User: The target is the [ribosomal protein bS18]-alanine N-acetyltransferase from Desulfomicrobiaceae, possibly one domain of it: MGHRDSWRIVRLREDEAAAVAALEQMVFPSAWSADTYGRFLAQPSSWAAGAVVRELVGFVVGTVLGQEAEIVNLAVHPSWRRRGIGGALVQAALEAWGRSGVVRVMLEVREGNAAALGLYARCGFVPCGRRPRYYTDPVEDALVLIWGEAQQRCG

The starting design is a 67-residue minibinder: MIRIRKLSNDTPYKFFVEVEAPNGETVRFIADYDPETDTYQVYVEGRRLKLSPEELLELLRELAEEQ

Computed backbone of the complex, before any changes:
Amino acid sequence: MGHRDSWRIVRLREDEAAAVAALEQMVFPSAWSADTYGRFLAQPSSWAAGAVVRELVGFVVGTVLGQEAEIVNLAVHPSWRRRGIGGALVQAALEAWGRSGVVRVMLEVREGNAAALGLYARCGFVPCGRRPRYYTDPVEDALVLIWGEAQQRCG
Amino acid sequence: MIRIRKLSNDTPYKFFVEVEAPNGETVRFIADYDPETDTYQVYVEGRRLKLSPEELLELLRELAEEQ
Repeated sequence: MGHRDSWRIVRLREDEAAAVAALEQMVFPSAWSADTYGRFLAQPSSWAAGAVVRELVGFVVGTVLGQEAEIVNLAVHPSWRRRGIGGALVQAALEAWGRSGVVRVMLEVREGNAAALGLYARCGFVPCGRRPRYYTDPVEDALVLIWGEAQQRCG
Repeated sequence: MIRIRKLSNDTPYKFFVEVEAPNGETVRFIADYDPETDTYQVYVEGRRLKLSPEELLELLRELAEEQ
């Protein structure tokens, strides 16, 4: 309970690329460089937010094109998991995107990632497709999830 | 100039693409390859396109030349 009250959601801009890359590197075996995040965050279609205590402890990045958006990556520092941070990040994205006219949001997730599947379901995402062998190391199918009033289908 | 980077290190199929025309304008999009159909799904200029590899190359050439 107290940890949830001690962190806050902030928008992330291009100058936060190094912090995003550093946190991603702690969470995933292969991460984008700070330079790559910088290029991503400089584009008008990019959108990012972070959860901050004293430092960045979680982030969500995505793209927004017209009335559609995609969550590209979501990460929470291992020591800060299961405190509602991931859900708060996703909800912040959905709220901001809804205000800007987005009506459909999509993402891919490993079919075996029960924690992420539960998180997205609680945020209103539903399964709409599957991509065989989409992930590597290990090889695994992706489930495609969709949020929004417009669609029960992928695409 | 065309730059292509993997969008995620967790999949070989999704790419961030930048195309800079000689006039300095840049078009950026995500290309998502489906090996089951040998097609790319591309979301560019507010439209979702499904392209063969040959069609994607032609799109890249057109964007690099028209700008």

Where do they meet?

Reply: The binder's first loop lies against target Trp32, Val72 and Tyr134 to Thr136. Its strands form salt bridges with target Arg39, Glu68, Glu70, Glu108 and Arg131. All structures and effects described here are a model's predictions, plausible but unverified by experiment.

User: Call the best design so far the parent. What do the binder substitutions p.Phe16Tyr and p.Glu36Tyr do?

Reply: Predicted affinity is lower. In the parent, Phe16 rests against target Gln43, while Glu36 only grazes target Pro132. The variant cannot be placed reliably, so the cause is unclear.

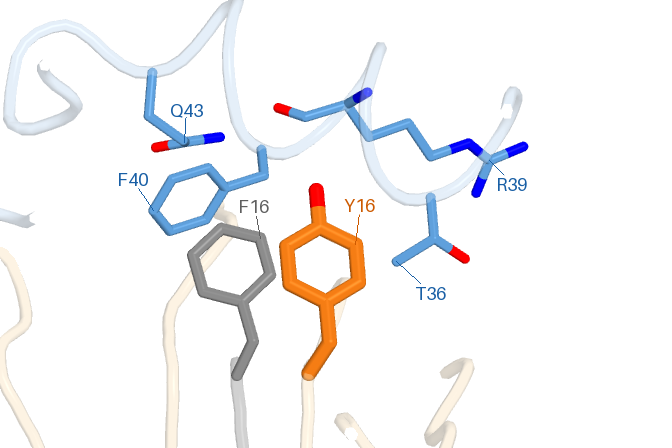
Binder p.Phe16Tyr is shown with the old side chain gray, the new one orange, and target residues including Arg39 and Gln43 blue. Here and below, any dashes link polar atoms that lie close in one sampled model; only those that persist from model to model count as bonds in the text.

User: What about p.Asp10Arg, p.Tyr43Leu and p.Lys50Glu?

Reply: This step is a predicted loss, with no dependable pose. Binder Asp10 pairs with target Arg110, Tyr43 touches target Leu65, and Lys50 has no steady partner. Reversing the charge beside Arg110 may cause repulsion, but that substitution is not isolated.

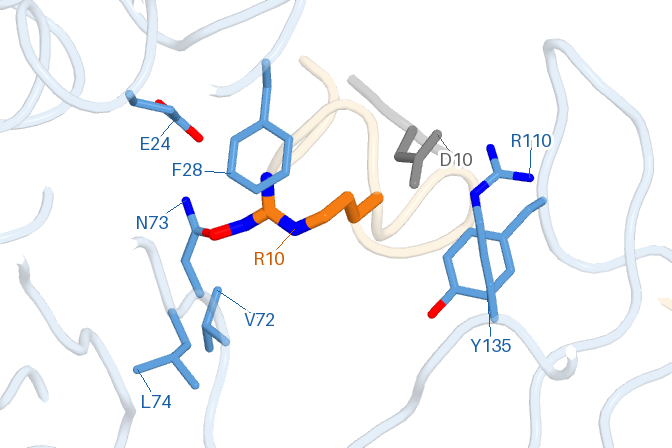
Binder p.Asp10Arg is shown with target Arg110 and Tyr135.

User: And p.Leu7Met alone?

Reply: Predicted affinity is about the same, so the parent stays. Methionine lies against target Trp32 and Val72 as leucine does, apparently an equivalent hydrophobic filling, although the backbone hydrogen bond to Trp32 disappears.

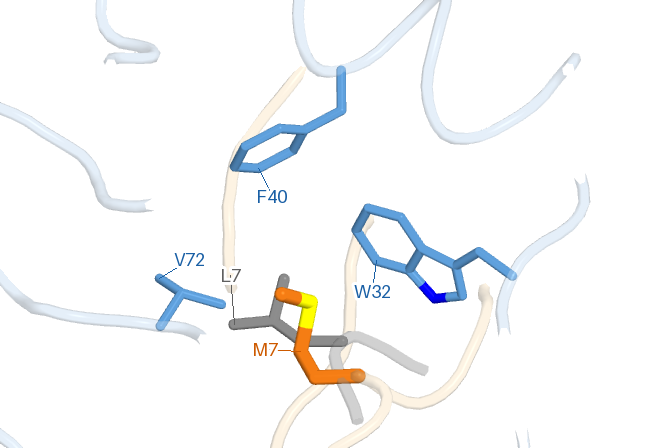
Binder p.Leu7Met appears with target Trp32, Phe40 and Val72.

User: How do p.Lys6Pro, p.Leu7Tyr and p.Thr11Ser fare?

Reply: The modelled interface deteriorates, and its geometry becomes uncertain. The parent's Lys6 and Leu7 make backbone hydrogen bonds to target Trp32, and its Thr11 bonds to target Tyr134's backbone. Proline could distort the strand, though any of the three might be responsible.

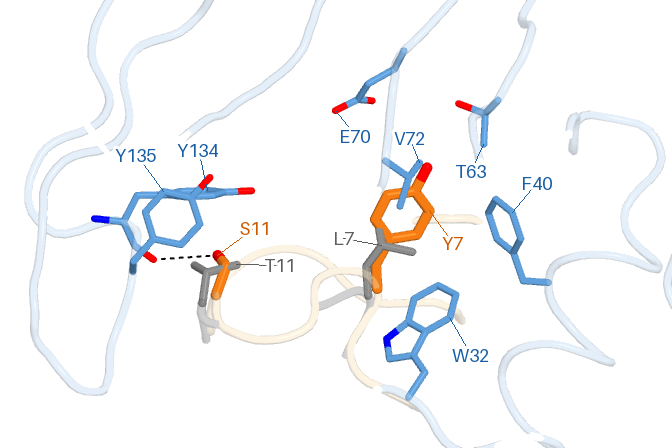
Binder p.Leu7Tyr and p.Thr11Ser appear with target Trp32, Val72 and Tyr134.

User: What does p.Lys6Arg do?

Reply: It leaves predicted affinity essentially unchanged and is not kept. The bond to target Trp32 persists, presumably because it uses the binder's backbone, which both residues share.

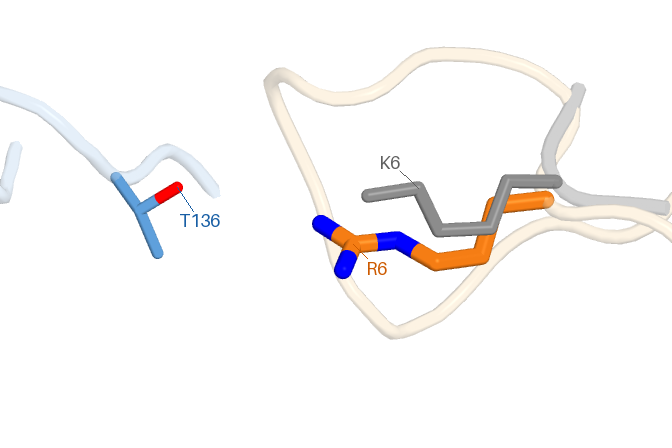
Binder p.Lys6Arg is drawn with target Thr136.

User: What about p.Arg5Phe, p.Thr11Pro and p.Phe16Trp?

Reply: Together they give a predicted loss. The original residues contact target Thr36, Tyr134 and Gln43, respectively. Bulkier rings or a stiffer loop might fit poorly, but there is no trustworthy pose to tell.

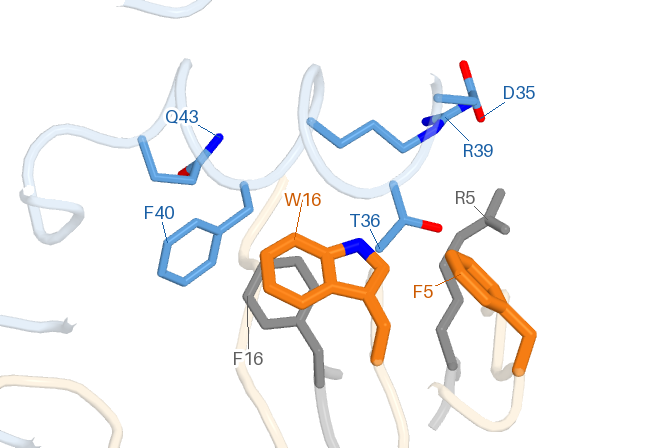
Binder p.Phe16Trp and p.Arg5Phe appear with target Thr36, Arg39 and Gln43.

User: And p.Arg3Gln with p.Arg48Tyr?

Reply: Predicted affinity is lower, and the placement is unresolved. Binder Arg3 sits near target Arg39, a like charge, while binder Arg48 pairs with target Glu68. Losing that salt bridge may outweigh any relief from repulsion.

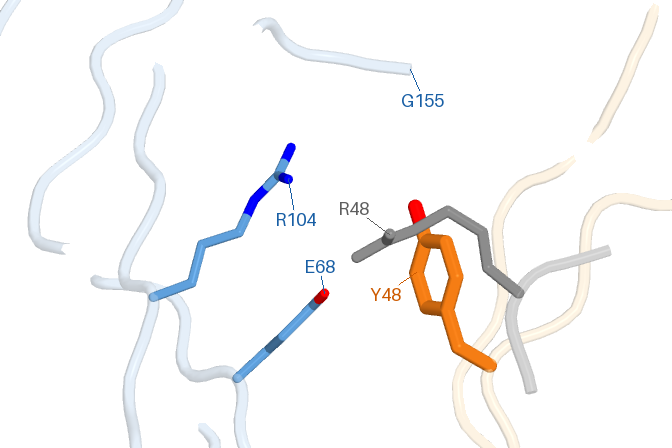
Binder p.Arg48Tyr is shown with target Glu68 and Arg104.

User: What happens with p.Leu7Met plus p.Lys14Asn?

Reply: The predicted loss is large, and no reliable pose emerges. Since p.Leu7Met alone is neutral, suspicion falls on p.Lys14Asn. Binder Lys14 bridges target Glu70 and Glu108, a role that short, uncharged asparagine is unlikely to fill.

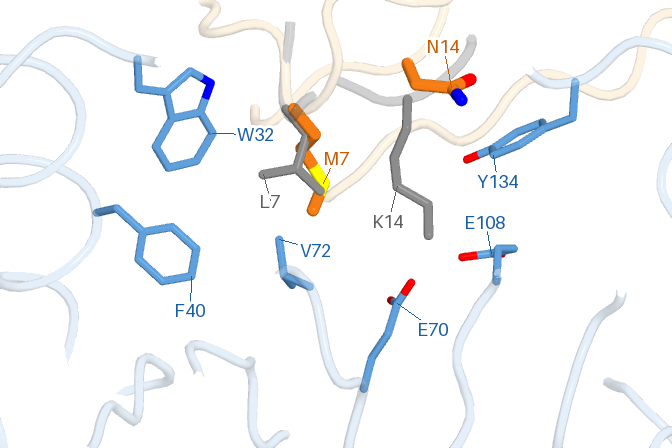
Binder p.Leu7Met and p.Lys14Asn are overlaid on the parent's pose, with target Trp32, Glu70 and Glu108.

User: How about p.Ser8Pro and p.Arg28Tyr?

Reply: The modelled interface improves, and this becomes the parent. Binder Ser8 has no lasting contact, whereas proline nestles against target Glu24, Ala31 and Trp32, perhaps also steadying the loop. Binder Tyr28 keeps arginine's contact with target Gln43, reaches Pro44 and hydrogen-bonds to Ser45. Either substitution could supply the gain.

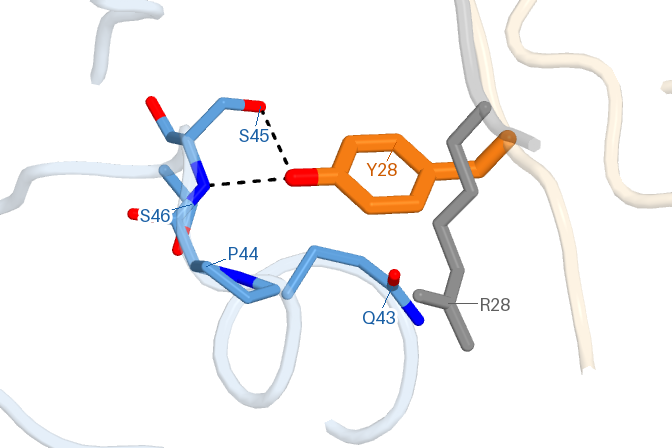
Binder p.Arg28Tyr appears with target Gln43, Pro44 and Ser45.

User: What do p.Tyr13Trp and p.Arg48Phe do?

Reply: Predicted affinity is much lower, with no credible pose. Phenylalanine cannot reproduce binder Arg48's salt bridge to target Glu68, and tryptophan may be too bulky where binder Tyr13 meets target Tyr134.

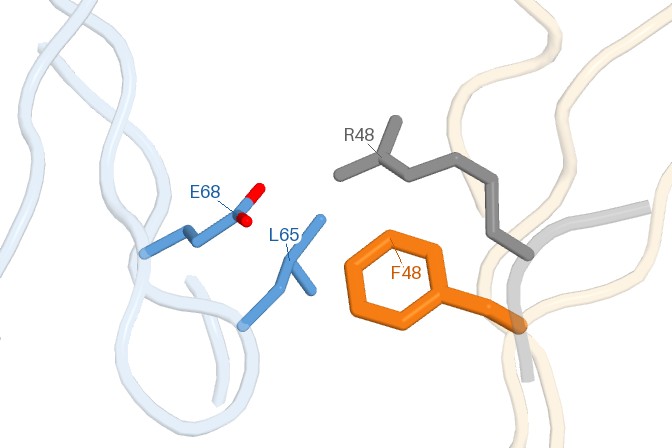
Binder p.Arg48Phe is drawn with target Leu65 and Glu68.

User: And p.Arg3Tyr, p.Lys6Tyr and p.Arg48Pro?

Reply: The modelled interface deteriorates sharply. The tyrosines preserve contacts with target Arg39 and Trp32, but proline gives up the bridge to target Glu68. Binder Tyr28 also lets go of target Pro44 and Ser45, suggesting a wider disturbance.

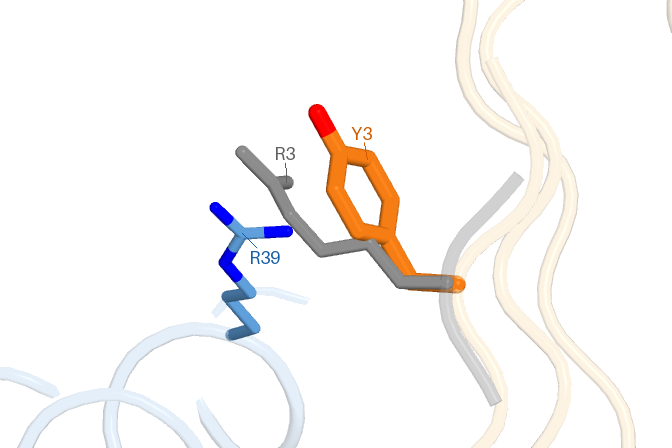
Binder p.Arg3Tyr is shown with target Arg39.

User: What about p.Asp10His with p.Tyr13Gln?

Reply: The result is a predicted loss. Histidine trades the salt bridge to target Arg110 and backbone bonds to Thr136 for packing against target loops. Binder Gln13 still touches target Tyr134, but binder Thr11 loses its bond there. The new packing seems not to repay the lost polar contacts.

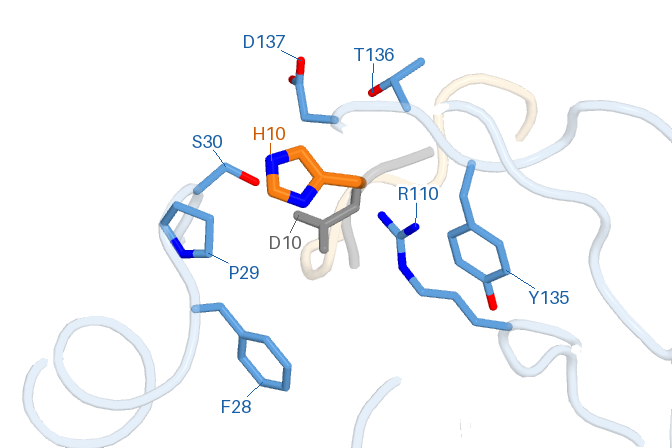
Binder p.Asp10His appears with target Ser30, Arg110 and Thr136.

User: How do p.Arg5Trp, p.Asn9His and p.Pro12Arg fare?

Reply: Predicted affinity is much higher, and all three enter the parent. Tryptophan removes a positive charge beside target Arg39, lies against Trp32, Thr36 and Arg39, and hydrogen-bonds to Thr36. Histidine exchanges a bond to target Val72's backbone for bonds to Glu24, Asn73 and Ser30's backbone, and touches Phe28. Arginine keeps proline's contact with target Thr136 and adds bonds to the backbone of Arg133 and Tyr134. This step cannot apportion the credit, and the gain comes despite binder Asp10 losing its salt bridge.

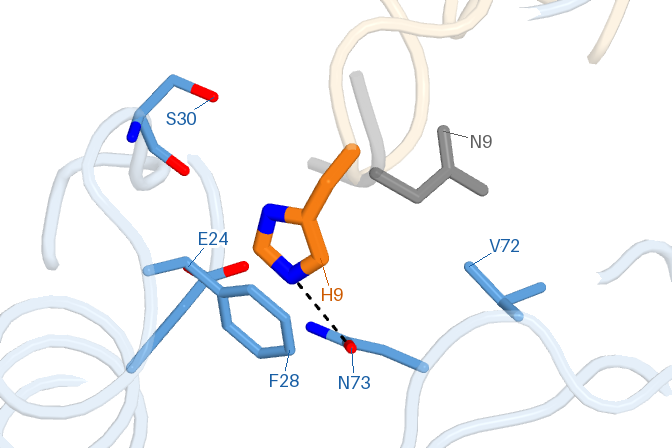
Binder p.Asn9His is shown with target Glu24, Phe28 and Asn73.

User: What happens with p.Pro8Ser and p.His9Asn?

Reply: These reversions bring a large predicted loss. Serine abandons proline's packing against target Trp32, Val72 and Asn73, while asparagine keeps the bond to target Ser30 but loses Glu24, Phe28 and Asn73. The pair appears important, though their separate shares remain unknown.

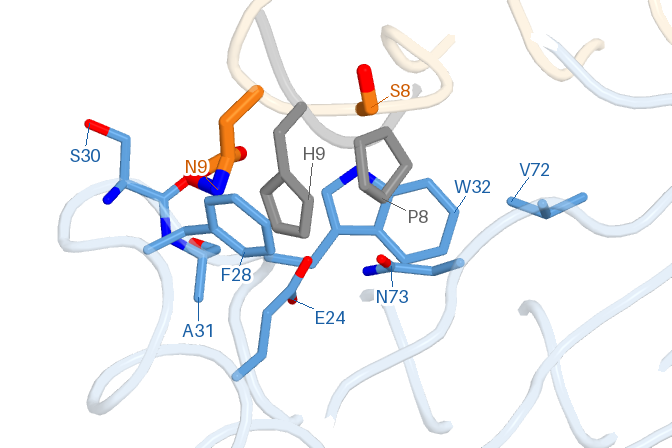
Binder p.His9Asn and p.Pro8Ser appear with target Phe28, Trp32 and Asn73.

User: And p.Leu7Trp?

Reply: It gives a predicted gain and is carried forward. Leucine touches target Trp32 and Val72; tryptophan keeps Val72, reaches Phe40 and hydrogen-bonds to Glu70. Its broad ring and NH group probably suit this hydrophobic patch with an acidic edge, offering something methionine lacks.

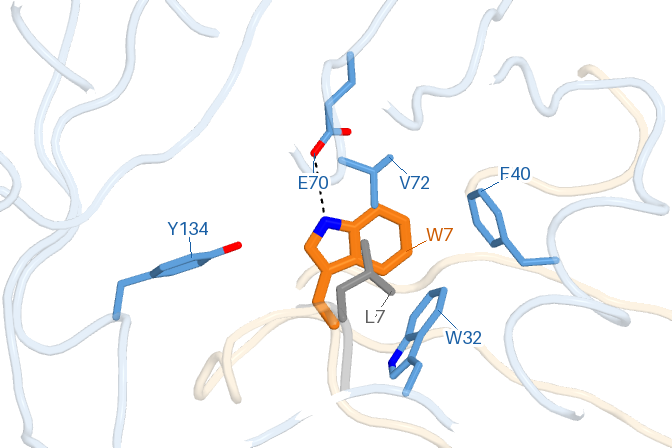
Binder p.Leu7Trp is drawn with target Phe40, Glu70 and Val72.

User: What does p.Lys14His do?

Reply: Predicted affinity is lower. Histidine bonds to target Tyr134 but forfeits the salt bridges to Glu70 and Glu108. Together with the asparagine variant, this suggests that the acidic pair needs a long, positive side chain.

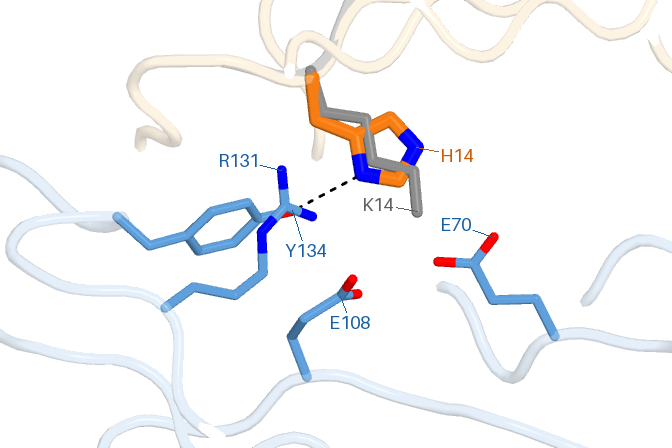
Binder p.Lys14His appears with target Glu70, Glu108 and Tyr134.

User: What about p.Arg48Phe by itself?

Reply: The modelled interface deteriorates. Phenylalanine settles against target Leu65 in place of the salt bridge to Glu68. Charge pairing seems worth more here, consistent with the losses in the combinations containing tyrosine, phenylalanine or proline at this position.

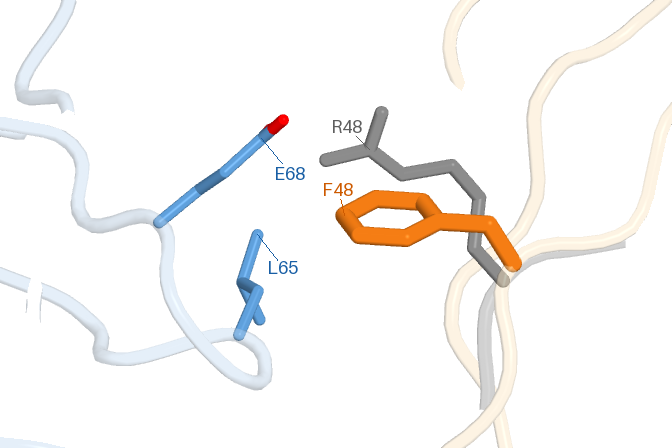
Binder p.Arg48Phe is shown with target Leu65 and Glu68.

User: And p.Arg12Pro?

Reply: Restoring proline is a predicted loss. It still touches target Thr136, but arginine's bonds to the backbone of Arg133 and Tyr134 vanish. Proline lacks a backbone NH and restricts the loop, so arginine's advantage may lie in hydrogen bonding more than charge.

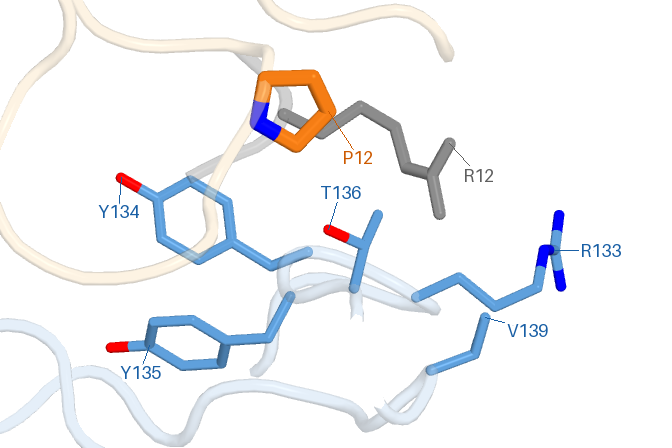
Binder p.Arg12Pro appears with target Arg133, Tyr134 and Thr136.

User: How do p.Trp5Phe and p.Val19Leu fare?

Reply: Predicted affinity is lower. Phenylalanine keeps the packing against target Thr36 and Arg39 but loses the hydrogen bond to Thr36, a plausible cause. Neither residue at binder position 19 steadily contacts the target, though an effect on the fold is possible.

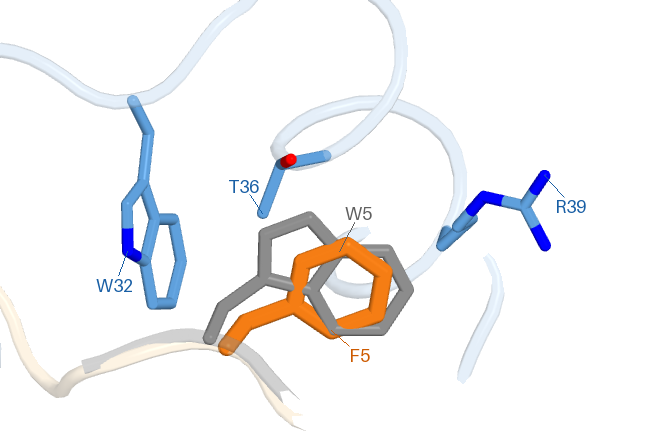
Binder p.Trp5Phe is drawn with target Trp32, Thr36 and Arg39.

User: Which design is best overall?

Reply: The one carrying p.Arg5Trp, p.Leu7Trp, p.Ser8Pro, p.Asn9His, p.Pro12Arg and p.Arg28Tyr, with a confidently modelled interface and much higher predicted affinity than the start: MIRIWKWPHDTRYKFFVEVEAPNGETVYFIADYDPETDTYQVYVEGRRLKLSPEELLELLRELAEEQ

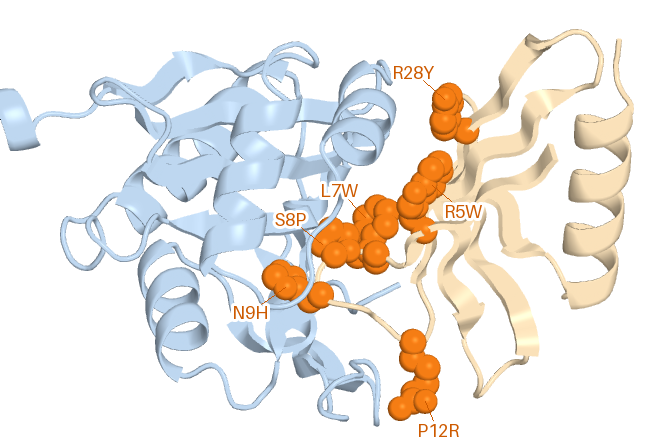
The whole complex shows the target pale blue and the binder pale orange, with side chains that differ from the start as orange spheres.

User: What does this target want from a binder?

Reply: The predictions favor rings that combine packing with hydrogen bonding along the binder's first strand and loop: Trp5 against target Thr36 and Arg39, Trp7 against target Phe40, Val72 and Glu70, and His9 against target Phe28 and Asn73. Binder Pro8 adds compact packing beside target Trp32. Of these, only Trp7 is tested alone, and its bond to Glu70 looks fragile, disappearing with several substitutions elsewhere.

They also favor a hydrogen-bonding residue such as Arg12 along the target backbone at Arg133 and Tyr134, and long positive side chains facing the acids: Lys14 for target Glu70 and Glu108, and Arg48 for target Glu68. Binder Tyr28 ends up against target Arg39 and Gln43, although its own contribution is uncertain.

The predictions argue against trading the salt bridges at binder positions 14 and 48 for ring packing, placing proline at 12, or returning 8 and 9 together to serine and asparagine. Conservative substitutions that mostly repeat existing contacts, such as p.Lys6Arg and p.Leu7Met, offer no expected gain.